# Mutating a minibinder against an acidic helical surface

An acidic protein surface poses a problem of balance. Its carboxylates offer salt bridges to lysine and arginine, but charged groups must give up water to pair, and any basic or nonpolar residues mixed among them need partners of a different kind. The largely helical site considered here, on a DUF5667 domain-containing protein from Nitrososphaerota, presented such a mixture to a 93-residue minibinder.

Target sequence: MIITKRAWTVYIAIILAPTAIYDLKNGYAQNGYTHENETNQTEVKSNKYVEYLQNTRNLLNQSLAEYKNANFTGAEELAITAYLDNFEYVEHQIEKNGSHSLVEDIEHMMREKLRDMIKEKASQTDVYLHINATDAKLVEAINLVNGTK

Starting binder sequence: MSESQRRANEALLREARRLAGRPGVPLDARTRRALYRAVERIVRMPGVSLAAKIAALKIILEAVPKEDPDGSGKDRRLRRRLRERIAELRAAQ

Modelled complex:
Amino acid sequence: MIITKRAWTVYIAIILAPTAIYDLKNGYAQNGYTHENETNQTEVKSNKYVEYLQNTRNLLNQSLAEYKNANFTGAEELAITAYLDNFEYVEHQIEKNGSHSLVEDIEHMMREKLRDMIKEKASQTDVYLHINATDAKLVEAINLVNGTK
Amino acid sequence: MSESQRRANEALLREARRLAGRPGVPLDARTRRALYRAVERIVRMPGVSLAAKIAALKIILEAVPKEDPDGSGKDRRLRRRLRERIAELRAAQ
């Protein structure tokens, strides 16, 4: 069981299953066939994309507020939520409208730069300026997916 | 939750985040196994809050590539299963 490949698939099976044992093969996602929701998410949800982007902006502002209160764990969790639960769902739509670089910029600013700044406890001013720059990019994304410029 | 317990939970998550490295940078197989083991420990630890378990699962979710380099769909399916598990934990609150 300590063989490298088999060991990590066991860990994943335990992580994913509250009681059931999915370990039968590494194809555990394939048999619970209700996936493709990611594909369906990106198809026809134009008003939903603006909502996701506005949620992203709101969560980043909340992250800044927590940061100013020295709640660094809360600030980091809000930044993670802003990306994983909101912006990531819009990435494909932004790319379909021809702006792969906008996706890369926002992803880098949210997943890498902001996260590093929080971990290193950068000054409140630096975090504020970075969130403002990120917000401007998010407004660009809203305009792109909304078609109202 | 006491201050000591909160700091301990944060230390466990910080170690898992250290193993995950930077988002967007692939992990080698040894580091990936260590990360999955660390998260498995957090998820199974008595007294760890649902919020901390969810945070631990998100660390893996950030570390898994969004697109499979070989087109297999394996990483995409793992990310979907992780999101399903997080949703289950949120519903159990």
């Amino acid at each position: 069981m300590i063989i490298t490949k088999r060991a990590w698939t066991v860990y994943i099976a335990i992580i994913l299953a509250p009681t059931a044992i999915y370990d039968l093969k590494n194809g555990y996602a394939q048999n619970g066939y209700t996936h493709e929701n990611e594909t369906n998410q990106t198809e026809v949800k134009s008003n939903k994309y603006v909502e996701y982007l506005q949620n992203t902006r709101n969560l980043l502002n909340q992250s800044l507020a927590e940061y100013k209160n020295a709640n660094f764990t809360g600030a980091e969790e809000l930044a993670i939520t802003a990306y994983l639960d909101n912006f990531e769902y819009v990435e494909h739509q932004i790319e379909k409208n021809g702006s792969h670089s906008l996706v890369e910029d926002i992803e880098h600013m949210m997943r890498e730069k902001l996260r590093d700044m929080i971990k290193e406890k950068a000054s409140q001013t630096d975090v504020y300026l970075h969130i403002n720059a990120t917000d401007a990019k998010l407004v660009e994304a809203i305009n792109l997916v909304n078609g109202t410029k | 939750m006491s201050e000591s317990q909160r700091r301990a939970n944060e230390a466990l998550l910080r170690e898992a985040r250290r193993l995950a490295g930077r988002p967007g940078v692939p992990l080698d197989a040894r580091t990936r196994r260590a990360l999955y083991r660390a998260v498995e420990r957090i998820v199974r630890m008595p007294g760890v809050s649902l919020a901390a378990k969810i945070a631990a699962l998100k660390i893996i979710l950030e570390a898994v590539p969004k697109e499979d380099p070989d087109g297999s769909g394996k990483d995409r399916r793992l990310r979907r299963r992780l999101r399903e598990r997080i949703a289950e934990l949120r519903a159990a609150q």

All structures were modelled, and each effect came from comparing computed interfaces, with nothing measured experimentally. Every candidate was made from, and judged against, the best design so far, called the template.

In the starting model, helix 3 of the binder lay against the target's Ile80 and Leu84. Lysines and arginines from helices 1, 3 and 4 and from the loops reached acidic target residues, including Glu76, Asp85, Glu88 and Asp116.

## Candidate 1: R14E

R14E was predicted to be advantageous. Position 14, in binder helix 1, had no lasting contact with the target as either arginine or glutamate, although the binder settled into a different pose. Reversing a charge can alter a helix's internal electrostatics, but the contacts did not explain the gain. This candidate became the template.

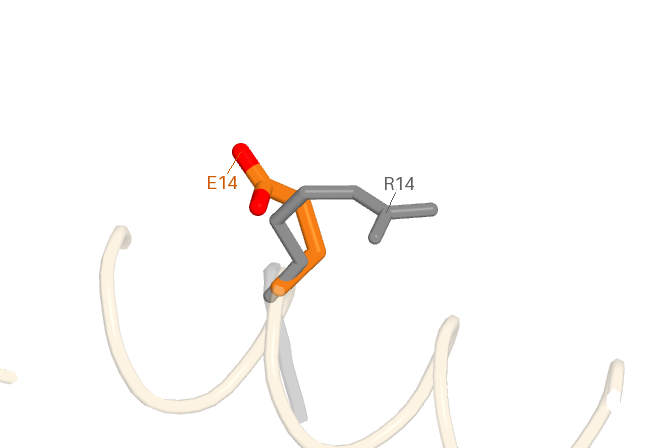
R14E, with the old binder laid onto the new pose and no target residue near enough to draw; close-ups show the old side chain in gray, the new in orange and target residues in blue. Each close-up shows one of several predicted models, with close polar atoms joined by dashes; the text follows the consensus of the predictions, so the two can differ.

## Candidate 2: E62S/R81K

Predicted affinity was much higher with E62S/R81K. In binder helix 3, Glu62 had rested against the target's Ile80, Leu84, Arg111 and Arg115, with a salt bridge to Arg115 and a backbone hydrogen bond to Arg111. Serine kept the backbone bond and the packing on Ile80 and Leu84, and met Arg115 through a hydrogen bond instead. The binder's Pro23 lost its packing on target Arg111, while position 81, in helix 4, stayed out of the interface.

A small, neutral hydroxyl may have suited this partly nonpolar spot better than a carboxylate, which is costly to strip of water. Neither mutation was tested alone, however, so the credit could not be divided. Both were carried forward.

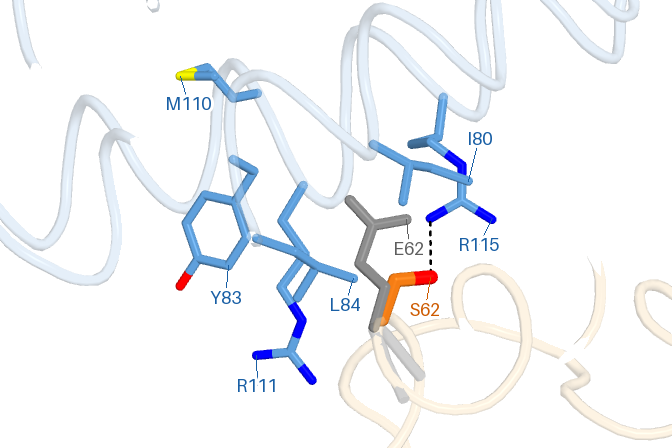
E62S beside target Ile80, Leu84, Arg111 and Arg115.

## Candidate 3: P23A/K66E

The loop mutations P23A/K66E were predicted to be severely damaging, and the complex could no longer be modelled with confidence. The binder's Pro23 had only grazed target Arg111, Glu112 and Arg115. Its Lys66 had formed a salt bridge with target Glu91, hydrogen-bonded to Tyr83 and lain against Glu88. A glutamate there would probably be repelled by these acids, though removing the rigid proline may also have loosened its loop. The template was kept.

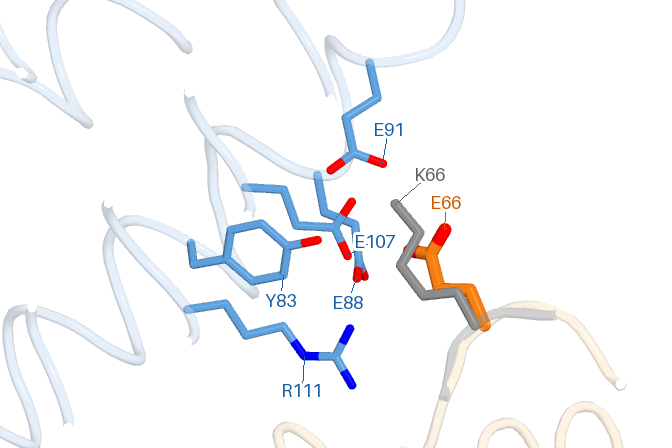
K66E laid onto the earlier design's pose, near target Tyr83, Glu88, Glu91 and Glu107.

## Candidate 4: V25A/R37E

With V25A/R37E, predicted affinity was higher. Neither binder position, 25 in a loop or 37 in helix 2, engaged the target consistently before or after, so the contacts offered no explanation. As with R14E, an arginine outside the interface had become glutamate, but here the effect could not be separated from that of the alanine. Both mutations joined the template.

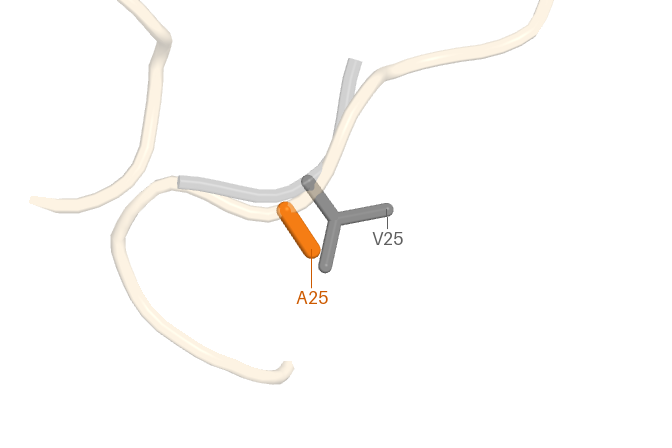
V25A, with no target residue close enough to be drawn.

## Candidate 5: R22T/L61R

R22T/L61R gave a much lower predicted affinity and left the binder without a reliable placement. The binder's loop residue Arg22 had paired with target Asp116, and Leu61 in helix 3 had packed against target Leu84. Threonine is too short and lacks the charge to replace that salt bridge, while arginine would bring a charged group to a contact between leucines. Either change could have been responsible, and neither was adopted.

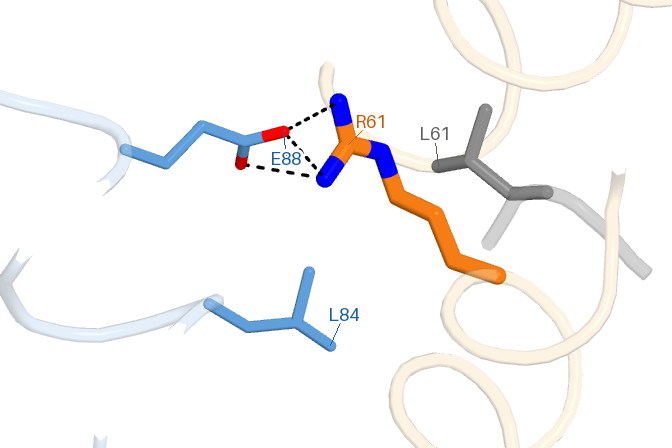
L61R next to target Leu84 and Glu88.

## Candidate 6: K58R

K58R was predicted to be damaging. Lys58, in binder helix 3, had used its whole length: its hydrocarbon stem lay on target Ile80 and Leu84, while its amine hydrogen-bonded to Thr81 and bridged Asp23 and Asp85. Arginine preserved these contacts except the one to Asp23.

The pose also moved. The backbone of binder Gly21 gained a hydrogen bond to target Lys119, but binder Ser62 lost its backbone bond to Arg111, and binder Arg83 lost its bonds to Tyr89 and the Leu84 backbone. The broader guanidinium group apparently fitted this site less well despite its matching charge. Lysine stayed.

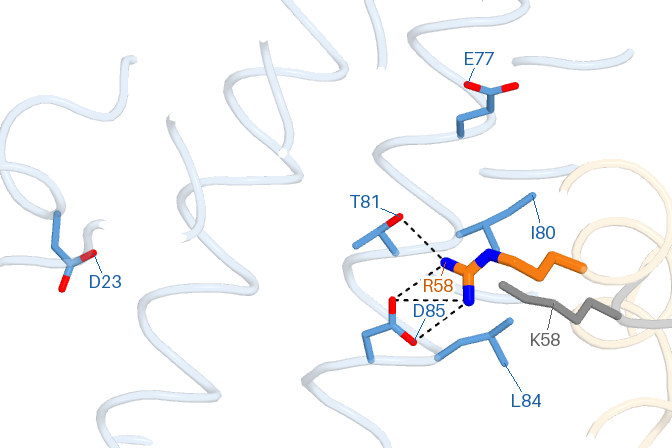
K58R among target Asp23, Ile80, Thr81, Leu84 and Asp85.

## Candidate 7: R17K

Predicted affinity was far lower for R17K. From binder helix 1, Arg17 had packed against target Glu76, formed a salt bridge with it and hydrogen-bonded to Thr73. Lysine made only glancing contact with those residues. Arginine's extra reach and multiple hydrogen-bond donors probably let it span them, so it was retained. Together with K58R, this suggested that lysine and arginine were not interchangeable at these sites.

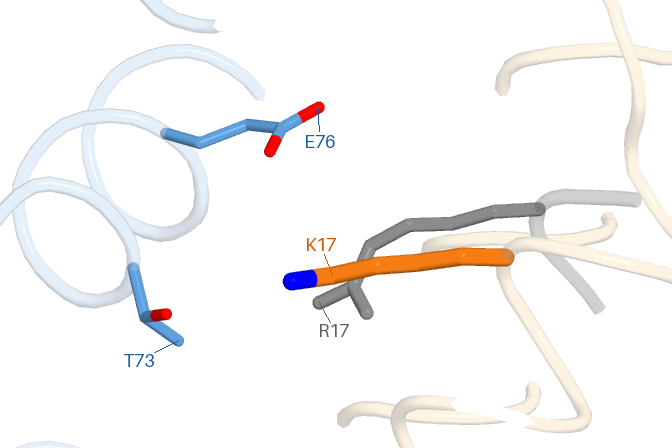
R17K facing target Thr73 and Glu76.

## Candidate 8: K58R/R83A

The combination K58R/R83A was predicted to be highly damaging. The binder's Arg58 again missed target Asp23. In helix 4, alanine gave up everything that Arg83 had provided: a salt bridge to target Glu88 and hydrogen bonds to Tyr89 and the Leu84 backbone. The binder moved, bringing its Ile59 against target Glu76 and Ile80 but separating its Arg90 from Asp85.

Because K58R alone had cost less, the extra loss pointed to Arg83, at least in this background. The template was unchanged.

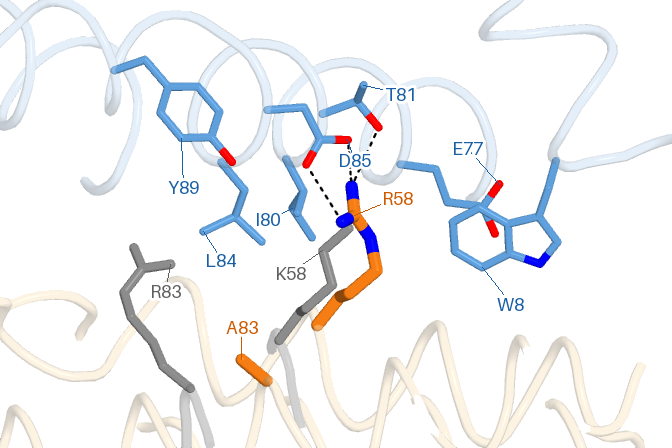
K58R/R83A with target Ile80, Thr81, Leu84, Asp85 and Tyr89.

## Candidate 9: A51I

A51I lowered the predicted affinity. Ala51, in binder helix 3, had just brushed Ile21 in a target loop, and the larger isoleucine packed against Tyr22. Added nonpolar contact often helps, so the contacts did not readily explain the loss. A branched side chain may have been awkward so near the loop, and isoleucine also favors helices less than alanine does. Alanine was kept.

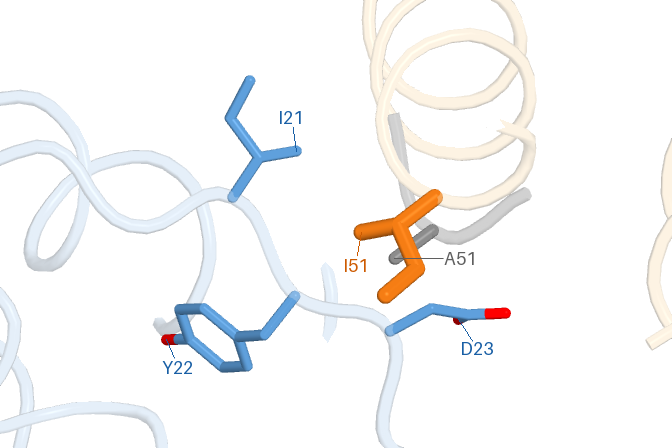
A51I beside target Ile21, Tyr22 and Asp23.

## Candidate 10: V64E

For V64E, predicted affinity was much lower, and no trustworthy arrangement of the complex emerged. Val64, in the loop after binder helix 3, had made a backbone hydrogen bond with target Arg111. Although glutamate might seem a natural partner for arginine, that contact depended on the position of the main chain. Valine may have helped to hold the loop in shape, and it remained in the template.

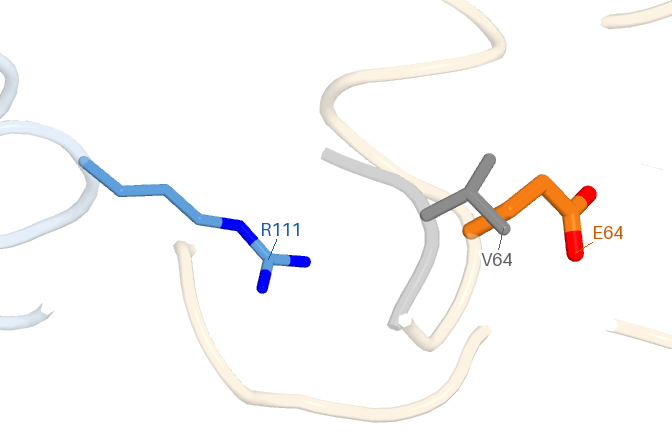
V64E laid onto the earlier design's pose, next to target Arg111.

## Candidate 11: E10N/R90N

E10N/R90N was predicted to be strongly damaging. Glu10 in binder helix 1 had leaned on target Thr19, and Arg90 in helix 4 had bridged target Asp23 and Asp85. Neither asparagine held a contact. The binder's Lys58 also lost its packing on target Ile80 and its bond to Thr81, and its Arg83 let go of Tyr89.

Short, neutral side chains probably could not reach the same partners, although the share due to each mutation was unknown. Both were discarded.

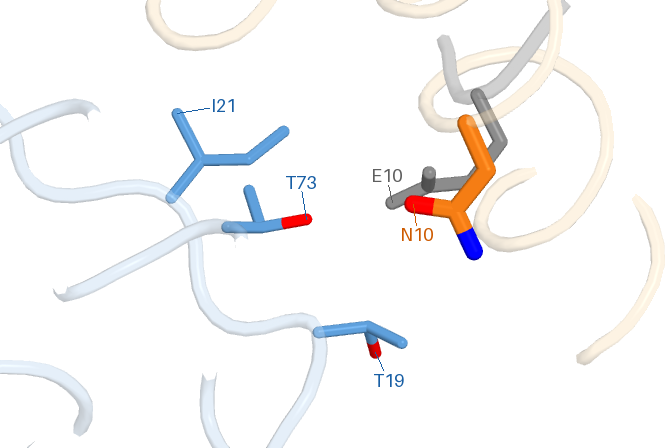
E10N near target Thr19, Ile21 and Thr73.

## Candidate 12: K58E

A much lower predicted affinity followed K58E, with no dependable model of the bound state. The mutation replaced the binder amine that had linked target Asp23, Thr81 and Asp85 with a carboxylate likely to repel the aspartates. Since arginine had been a milder setback, position 58 appeared to need positive charge first and the shape of lysine second. The template stood.

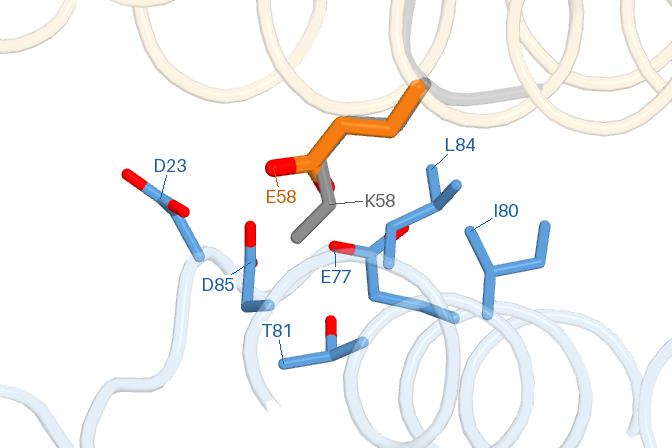
K58E laid onto the earlier design's pose, among target Asp23, Glu77, Thr81 and Asp85.

## Candidate 13: I59E

I59E was predicted to be very damaging. Ile59, in binder helix 3, had sat at the fringe of target Glu76, Ile80 and Arg115. Glutamate gained a salt bridge to Arg115 but also came close to the like charge of Glu76. The pose changed, and binder Arg17 no longer packed on Glu76. Repulsion and the loss of a nonpolar side chain plausibly outweighed the new ion pair, so isoleucine stayed.

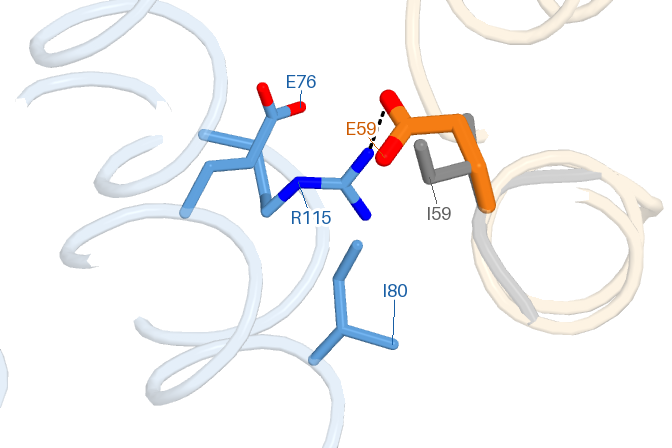
I59E with target Glu76, Ile80 and Arg115, the old binder laid onto the new pose.

## Candidate 14: N9W/R90Y

Predicted affinity was lower with N9W/R90Y. In binder helix 1, Asn9 had been in faint contact with target Ile21, and tryptophan found no stable partner. Tyrosine at binder position 90 hydrogen-bonded to target Asp85, but the salt bridges to Asp23 and Asp85 were gone.

As the binder repositioned, its Pro23 packed on target Arg111 and its Arg17 approached the like-charged Arg115. Packing was lost between binder Arg17, Lys58 and Ser62 and target Glu76, Ile80 and Leu84, respectively. Tyrosine may have replaced arginine better than asparagine had, but different accompanying mutations clouded the comparison. The pair was not carried forward.

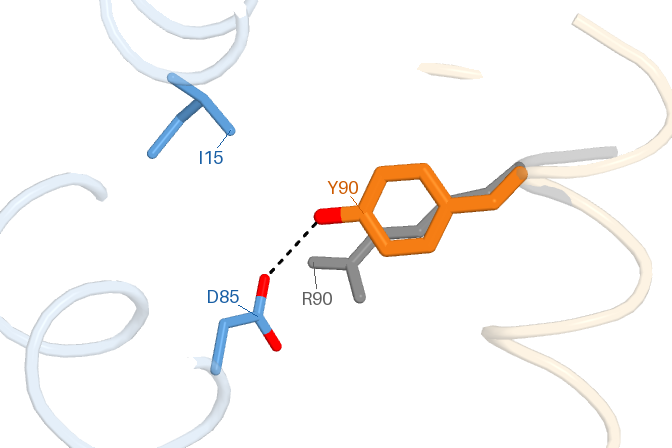
R90Y near target Ile15 and Asp85, the old binder laid onto the new pose.

## Candidate 15: E10H/R83M

The pair E10H/R83M was predicted to be severely damaging. Histidine at binder position 10 lost the contact with target Thr19 and only skimmed Thr73. Methionine at binder position 83 kept none of arginine's links to target Leu84, Glu88 and Tyr89. In the altered pose, binder Ile59 packed on target Ile80.

Methionine has length but neither charge nor side-chain hydrogen-bond donors. The result therefore fitted the earlier evidence for Arg83, though the histidine could also have contributed. The template was retained.

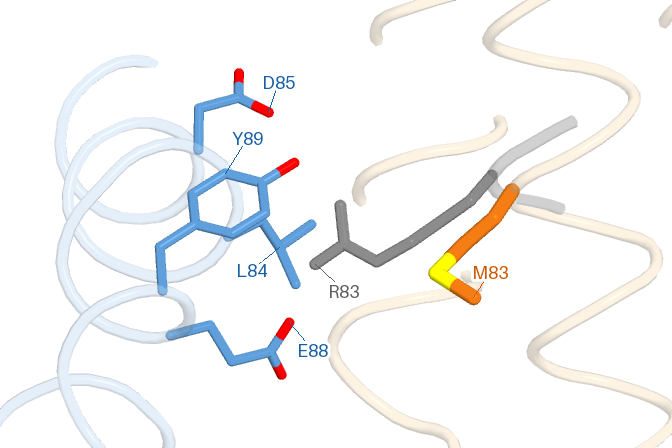
R83M beside target Leu84, Asp85, Glu88 and Tyr89.

## Candidate 16: R79A

R79A left predicted affinity far lower. Arg79, in binder helix 4, had formed a salt bridge with target Glu88 while sitting near the like charge of Arg111. Alanine removed attraction and repulsion together, and the binder shifted. Its Arg17 and Lys66 gained packing on target Thr73 and Arg111, respectively, but Arg17 lost its salt bridge to Glu76, and Lys58 and Ser62 came away from target Ile80 and Leu84. The Glu88 pairing seemed to help orient the whole binder, and arginine was kept.

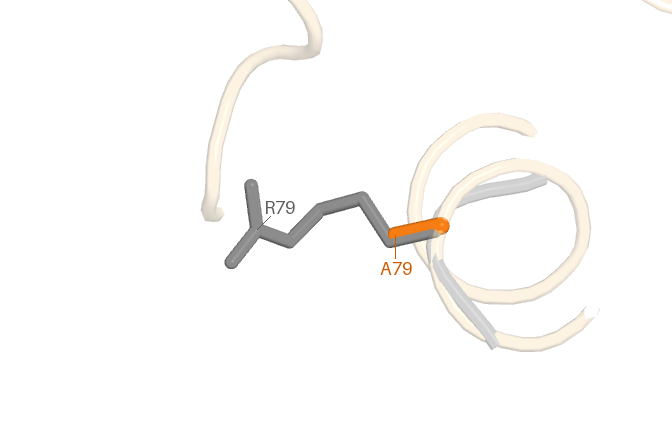
R79A, with the old binder laid onto the new pose and no target residue near enough to draw.

## The final design

The best design was candidate 4, carrying R14E/V25A/R37E/E62S/R81K. Its predicted affinity was much higher than that of the starting binder, and its interface was modelled with confidence.

Final binder sequence: MSESQRRANEALLEEARRLAGRPGAPLDARTRRALYEAVERIVRMPGVSLAAKIAALKIILSAVPKEDPDGSGKDRRLRRKLRERIAELRAAQ

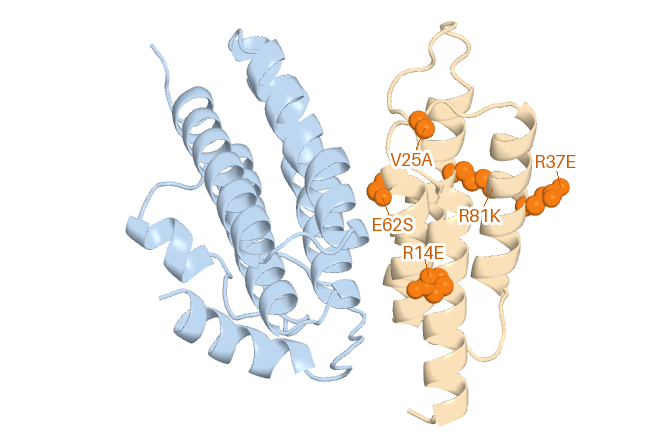
The final complex, with the target in pale blue, the binder in pale orange and side chains that differ from the start as orange spheres.

## What this target wants from a binder

The predictions favored a close fit over target Ile80 and Leu84, supplied by binder Leu61, the stem of Lys58 and a small, polar Ser62. Around this patch they favored positive charges of particular shapes: lysine at binder position 58 for target Asp23 and Asp85, arginine at 17 for Thr73 and Glu76, and arginines at 79 and 83 for Glu88. Binder Arg22, Lys66 and Arg90 also met target acids, but their value, like that of Glu10, Leu61 and Ser62, was inferred only from paired mutations.

The models disfavored glutamate at binder positions 58, 59 and 64, isoleucine in place of Ala51, and exchanges between lysine and arginine at 17 and 58. New contacts did not compensate when established ones were disturbed. Apart from position 62, the retained mutations lay outside the interface, so the predictions favored preserving the charged network while exploring the surface around it.